# Residue replacements in a minibinder against an OmpH family protein

## Starting design

The starting design was a 63-residue minibinder with two helices, modelled against an OmpH family outer membrane protein from Sphingobacteriales bacterium UPWRP_1.

Target sequence: MKTYLKLFVLSFCFMAFTTAFAQPKIGHLNSVDLLNSLNEWKTAQVELETFANKIQEQLKAKQKTVVDEYNVFVQKVQNGELTPKQQDEQQQYFQRKQSELDQDQTKAQQDLMKREDELTTPIRDKVMNAIKAVAQEKGYNYIIDTSVGATLFAAPDDDVTAFVKAKLQ

Starting binder sequence: DKEISKLIKILQKLFEKFQDFLFDFFKKFIRKRGGSPSFFFFFRSSLFSLFFSLLQKILKISQ

The two are predicted to dock like this:
């Protein structure tokens, strides 16, 4: 009786040790390639490009107006049409216009970053949820992103891209 | 007097061509990499601000 109990305890402890050293199942995908294959992502990129072009044209129009005004000022200086006081006032005016354009550029950059987040976050969330679903269904403990350049080798059998794409249909 | 006005017009044309080239290059670069438009904001170094400051300095020196 005591001999069988000692064997049962040793067997249970051995089984506990072997489960503690089980290797995790690791999959991989390239997130950049996955996103670029999605029509939602392509549409978001086109919308972002359209928005960026609109902002750029608005900035170019404002810059052109200031440059055209500056050209008139330069002509008046060259023609001797301005007093020293008038030249100083115009130089201060153009310094203010430059500061205003710098602020407009900063706001445009902020607006573009905000629009990018608005368009891409829902898509990135859908992709993340699809990755999690594949990990649960196929028993992956980790799925690594090979687009970041830290992965030197990944076996093709562990590529989960097709499974993730199937979830995004 | 006329020479300064010609110089300013030449610099304006060169700046416009340079700006358009950089903008098109960064659009293609971003699209090709599938990455963030953060390179587009690289122009936030205010290429226009540097250019306009240069124009103001040129006029001031010519006086």
């Amino acid at each position: 009786m005591k001999t069988y109990l000692k064997l049962f305890v040793l067997s249970f402890c051995f089984m506990a040790f072997t489960t503690a050293f089980a290797q995790p199942k690791i999959g991989h995908l390239n997130s950049v390639d996955l996103l670029n294959s999605l029509n939602e992502w392509k549409t978001a990129q086109v919308e972002l490009e359209t928005f960026a072009n609109k902002i750029q044209e608005q900035l170019k129009a404002k810059q052109k107006t200031v440059v055209d005004e500056y050209n008139v000022f330069v002509q008046k200086v060259q023609n001797g049409e301005l007093t020293p006081k008038q030249q100083d006032e115009q130089q201060q005016y153009f310094q203010r216009k430059q500061s205003e354009l710098d602020q407009d550029q900063t706001k445009a950059q902020q607006d573009l970053m905000k629009r990018e987040d608005e368009l891409t976050t829902p898509i990135r969330d859908k992709v993340m949820n699809a990755i999690k679903a594949v990990a649960q269904e196929k028993g992956y403990n980790y799925i690594i992103d090979t687009s970041v350049g830290a992965t030197l080798f990944a076996a093709p059998d562990d590529d989960v891209t097709a499974f993730v794409k199937a979830k995004l249909q | 007097d006329k020479e300064i006005s010609k110089l300013i017009k030449i610099l304006q044309k060169l700046f416009e061509k340079f700006q358009d080239f950089l903008f098109d290059f960064f659009k293609k670069f971003i699209r090709k990499r599938g990455g963030s438009p953060s390179f587009f904001f690289f122009f936030r170094s205010s290429l226009f601000s540097l250019f306009f400051s240069l124009l103001q300095k040129i006029l001031k020196i010519s006086q």

All structures and binding effects below were computed, and experiments might show otherwise.

Both binder helices lay along helices of the target. In the first, I8 rested on target V74, while D20 and R31 formed salt bridges with target K60 and E49. The second presented F41 to target Q109 and L112, F48 to target Q63, V67 and L101, and F52 to target V66, Y70, F94 and Q98. Each variant was made from, and compared with, the best design so far, termed the incumbent.

## L to R at position 55 and L to A at position 59

Replacing L with R at position 55 and L with A at position 59 was predicted to diminish binding severely. In the second helix, L55 had lain against target Y70, and L59 against target F73 and V74. The variant could not be placed with confidence. Adding charge and removing bulk may both have harmed this hydrophobic patch, but their effects were not separated. The starting design remained the incumbent.

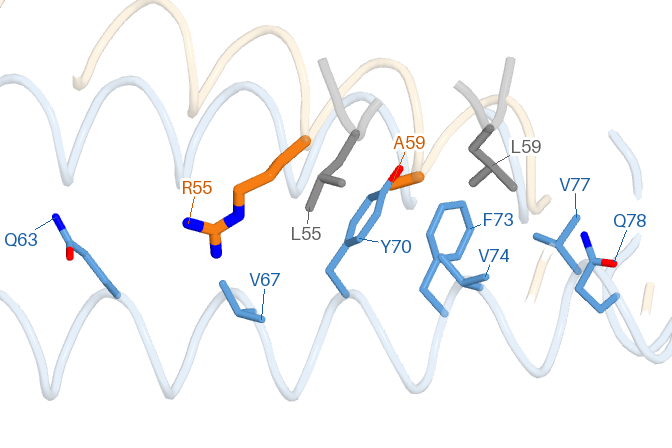
L to R at position 55 and L to A at position 59, overlaid on the earlier pose near target Y70, F73 and V74, with old side chains gray, new ones orange and target residues blue. Throughout, dashed lines are the polar contacts of just the one model drawn; the description keeps to bonds found in a majority of the models.

## D to N at position 1

Predicted affinity was essentially unchanged by D to N at position 1. Both terminal residues hydrogen-bonded to target Q78 through the backbone, which requires no particular side chain. D1 was retained.

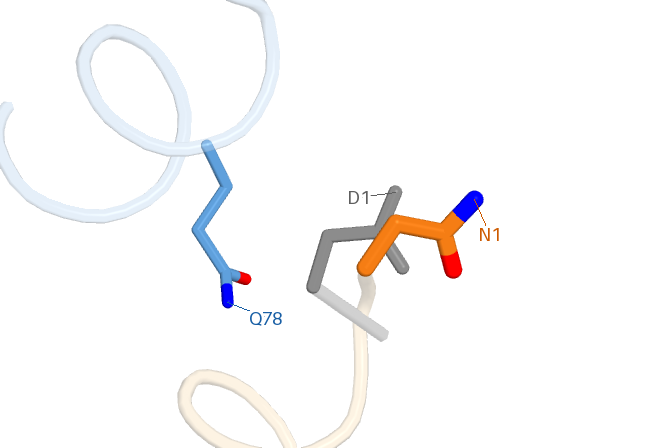
D to N at position 1, beside target Q78.

## I to F at position 8 and F to I at position 40

The variant combining I to F at position 8 with F to I at position 40 was predicted to bind worse. I8 had touched target V74, whereas F40, in the second helix, had no persistent target contact. No reliable pose emerged. A rigid ring may have fitted poorly at position 8, although position 40 could equally have been responsible. Neither replacement was kept.

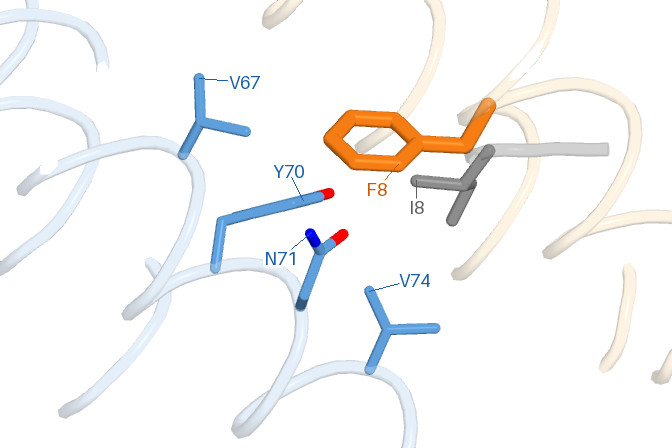
I to F at position 8, near target V67, Y70, N71 and V74.

## S to K at position 45 and L to V at position 59

Together, S to K at position 45 and L to V at position 59 were predicted to boost binding. Neither S45 nor K45 engaged the target steadily, and the smaller V59 kept target V74 but lost F73. The binder shifted, gaining hydrogen bonds from its S5 and Q19 to target N71 and Q63 while losing others to target Y70 and Q98. The benefit may have come from this repositioning and could not be assigned to either replacement. This variant became the incumbent.

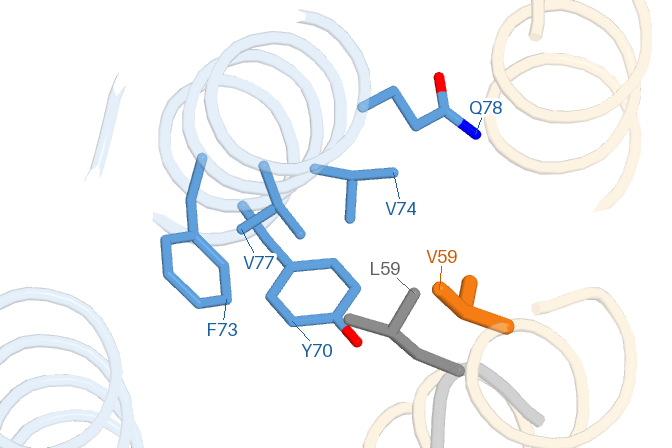
L to V at position 59, near target Y70, F73 and V74.

## I to M at position 8

Predicted affinity increased greatly with I to M at position 8. I8 had contacted target N71 and V74, and M8 reached Y70 as well. The pose moved again: binder Q12 gained hydrogen bonds to target D68 and N71, and binder F23 met target A52, although some contacts elsewhere disappeared. Long, flexible and unbranched, methionine probably followed this surface more closely than isoleucine. M8 was carried forward.

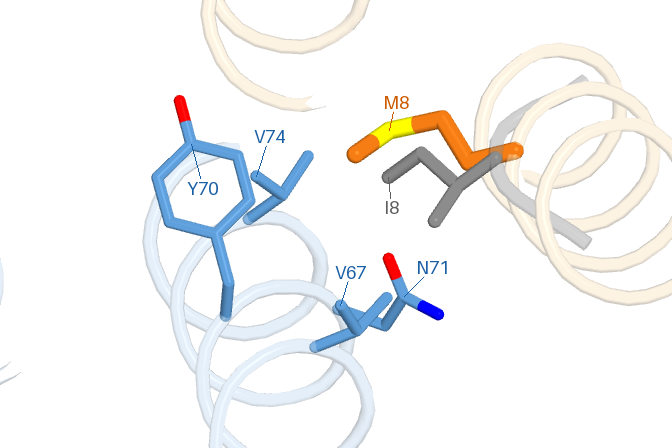
I to M at position 8, near target Y70, N71 and V74.

## R to K at position 31 and F to R at position 48

With R to K at position 31 and F to R at position 48, the design was expected to be a much weaker binder. R31, in the first helix, had bonded to target Q45 and E49, whereas K31 only grazed target N36. R48 gained a salt bridge to target D102 and a hydrogen bond to Q105, but gave up the contact F48 had made with target V67. The new polar bonds apparently could not offset the lost aromatic packing, the lost E49 salt bridge, or both. The incumbent stood.

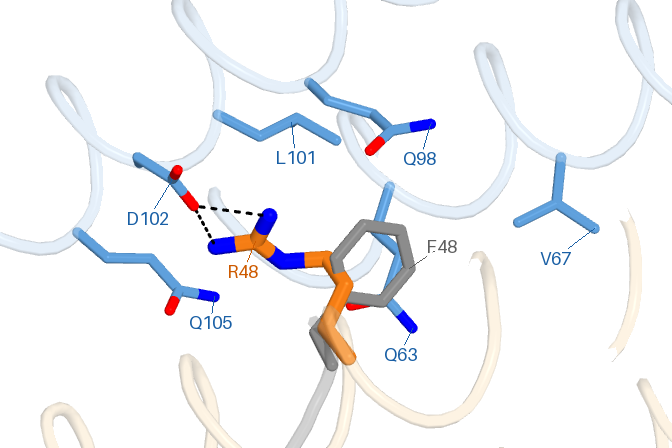
F to R at position 48, near target V67, L101, D102 and Q105.

## E to F at position 16 and P to L at position 37

A variant carrying E to F at position 16 and P to L at position 37 was predicted to bind better. In the first helix, E16 had only brushed target K64, but F16 lay against K60, Q63 and K64, whose side chains offer a ring nonpolar methylene groups. Early in the second helix, L37 contacted target L112, where P37 had contacted L48. Binder D20 also gained a hydrogen bond to target Q56. Improved packing at either site could account for the result, and both replacements entered the incumbent.

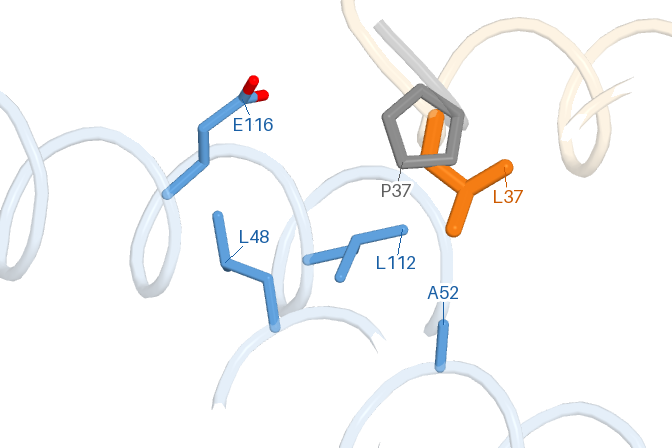
P to L at position 37, near target L48 and L112.

## F to W at position 40 and S to G at position 49

F to W at position 40 with S to G at position 49 left predicted binding about the same. W40 hydrogen-bonded to target Q56, which F40 had scarcely reached, but binder D20 lost its bond to that residue, perhaps cancelling any gain. G49 gave up only a marginal contact between S49 and target D102. The pair was not adopted.

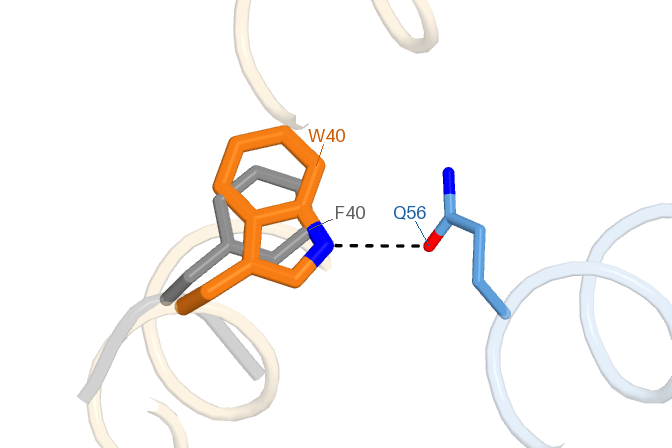
F to W at position 40, beside target Q56.

## R to Q at position 44

No appreciable change in affinity was predicted for R to Q at position 44. From the second helix, R44 had hydrogen-bonded to target Q56, Q63 and Q105 and lain against target L59. Q44 kept only the Q56 and Q105 bonds, while binder F40 and F41 gained packing on target Q56 and A108. The positive charge thus seemed dispensable, though R44 stayed.

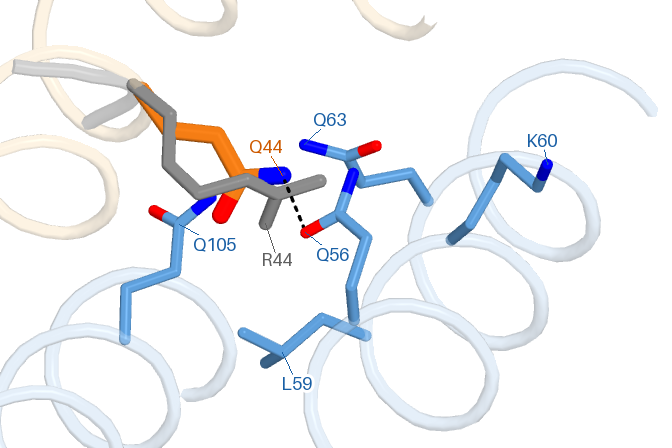
R to Q at position 44, among target Q56, L59, Q63 and Q105.

## D to S at position 1

The D to S replacement at position 1 was expected to bind comparably. S1 rested on target Q78, which D1 now hardly touched, but a small contact at a probably mobile terminus appeared to matter little. The incumbent was kept.

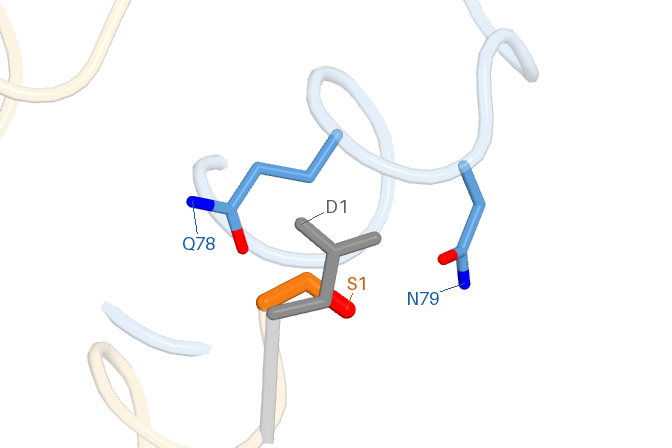
D to S at position 1, near target Q78 and N79.

## S to A at position 38

S to A at position 38 had little effect on predicted affinity. Near the start of the second helix, S38 had contacted target L112 and M113, and A38 kept M113. Serine had made no hydrogen bond to the target, which may explain why its hydroxyl was expendable. S38 remained.

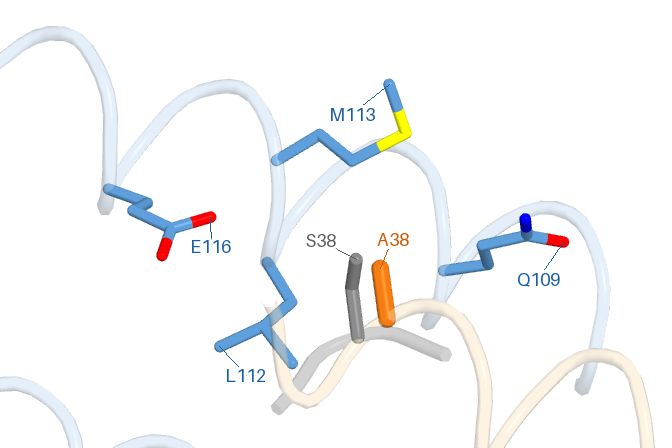
S to A at position 38, near target L112 and M113.

## I to L at position 4 and K to E at position 32

Binding was predicted to hold level after I to L at position 4 and K to E at position 32. At opposite ends of the first helix, L4 sat more closely on target Q78 than I4 had, and E32, like K32, only skimmed target N36. Binder K27 lost its salt bridge to target E49. Both replaced positions appeared peripheral, and neither replacement was retained.

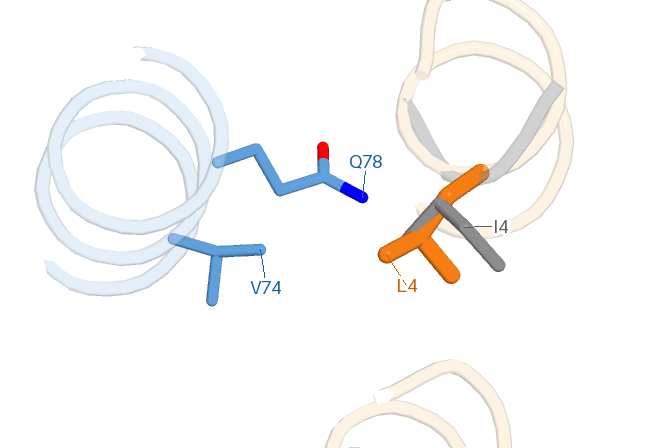
I to L at position 4, near target V74 and Q78.

## S to Q at position 5 and S to A at position 38

Pairing S to Q at position 5 with S to A at position 38 gave a similar predicted affinity. S5 had only marginal contact with target Q75, whereas the longer Q5 hydrogen-bonded to target Q78. A38 preserved the contacts with target L112 and M113. Losses elsewhere, including the bond from binder Q12 to target D68, may have balanced the new bond. The incumbent was unchanged.

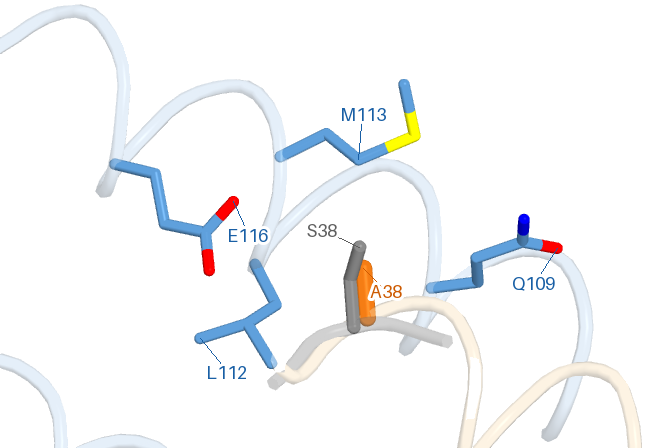
S to A at position 38, near target Q109, L112 and M113.

## F to R at position 41

Predicted affinity decreased sharply with F to R at position 41. F41 had nestled among target A52, I55, Q56, L59, Q109 and L112, but R41 made only glancing contact with Q109. Binder Q12 and D20 also lost hydrogen bonds. This largely nonpolar pocket presumably could not compensate for stripping water from a charged group, so the loss of the ring went unrepaid. F41 was kept.

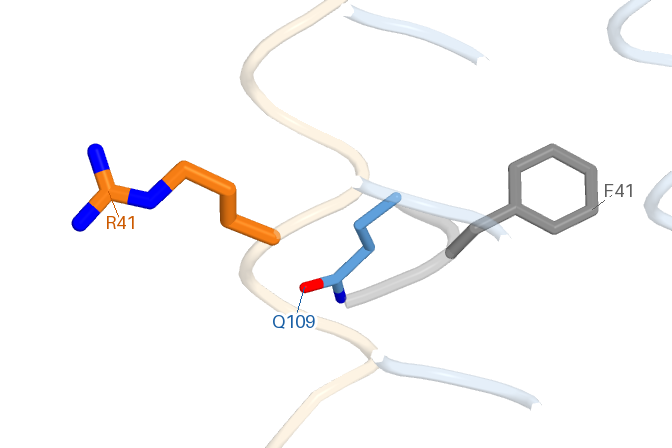
F to R at position 41, with the old binder overlaid on the new pose beside target Q109.

## S to A at position 38 and R to Q at position 44

Combined, S to A at position 38 and R to Q at position 44 were predicted to bind about as well as the incumbent. A38 added target Q109 to its L112 and M113 contacts, while Q44 retained only the hydrogen bond to target Q56. As when each was tested alone, modest gains and losses seemed to cancel. Neither was carried forward.

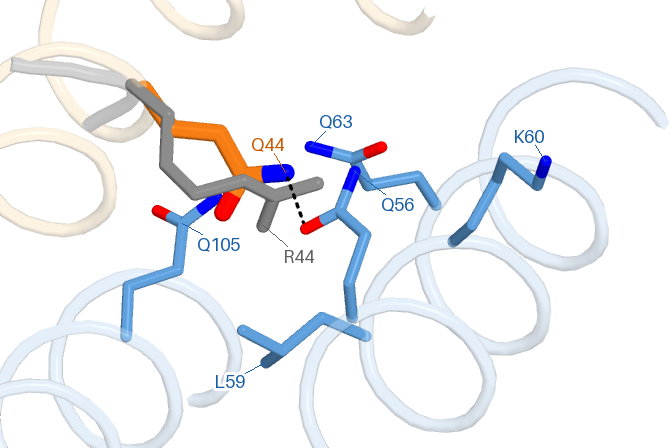
R to Q at position 44, near target Q56, Q63 and Q105.

## F to W at position 48

F to W at position 48 was expected to make neither a stronger nor a weaker binder. W48 kept the contacts with target Q63, V67 and L101, added V66 and hydrogen-bonded to Q98. However, binder M8 lost target N71 and binder Q12 lost D68. The site accommodated the larger ring, possibly at some cost to the first helix. F48 was retained.

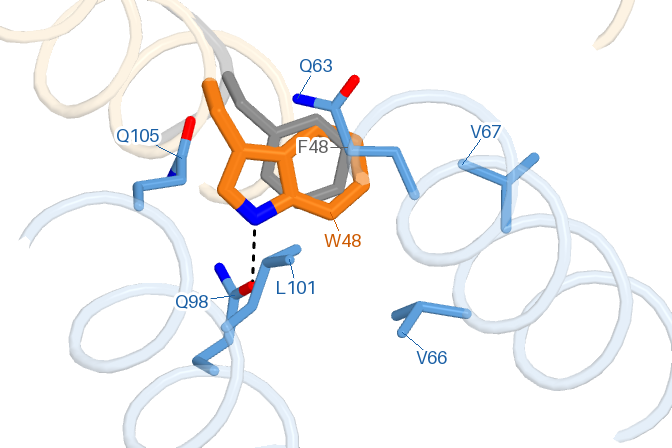
F to W at position 48, among target Q63, V66, V67, Q98 and L101.

## Final design

The best design carried I to M at position 8, E to F at position 16, P to L at position 37, S to K at position 45 and L to V at position 59. It was predicted to bind far better than the starting design, with a confidently modelled interface.

Final binder sequence: DKEISKLMKILQKLFFKFQDFLFDFFKKFIRKRGGSLSFFFFFRKSLFSLFFSLLQKIVKISQ

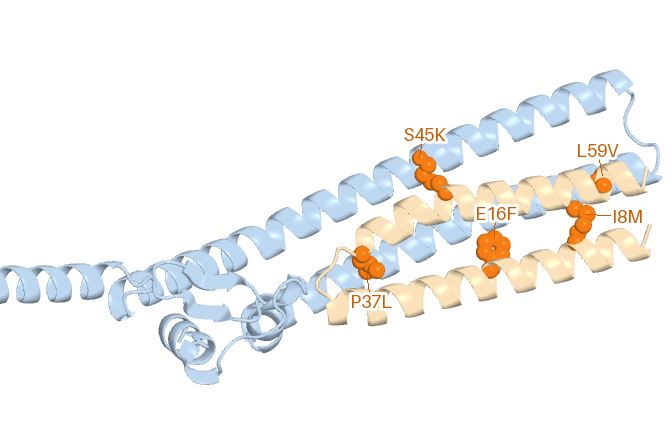
The final complex, with the target pale blue, the binder pale orange and side chains differing from the start shown as orange spheres.

## What the predictions favor

The predictions favored a hydrophobic face on the second helix, with F41 in the pocket around target I55, L59 and L112, and an aromatic residue, F or W, at position 48 against target V67 and L101. Binder F52, never varied, continued this face toward target Y70 and F94. On the first helix, flexible M8 against target Y70, N71 and V74 gave the clearest single gain.

F16 with L37, and K45 with V59, were favored as pairs. In the final model, K45 reached target D102, Q105 and T106, and V59 rested on target Y70 and V74. Polar support came from binder Q12, Q19, D20, K27 and R31, including salt bridges to target K60 and E49. Position 44 accepted R or Q, position 38 accepted S or A, and the replacements near the N terminus made little difference.

The predictions argued most directly against arginine at position 41. They also disfavored R55 with A59, K31 with R48, and F8 with I40, although only as combinations. Overall, they favored preserving and extending nonpolar packing, since an extra hydrogen bond or salt bridge did not reliably raise predicted affinity.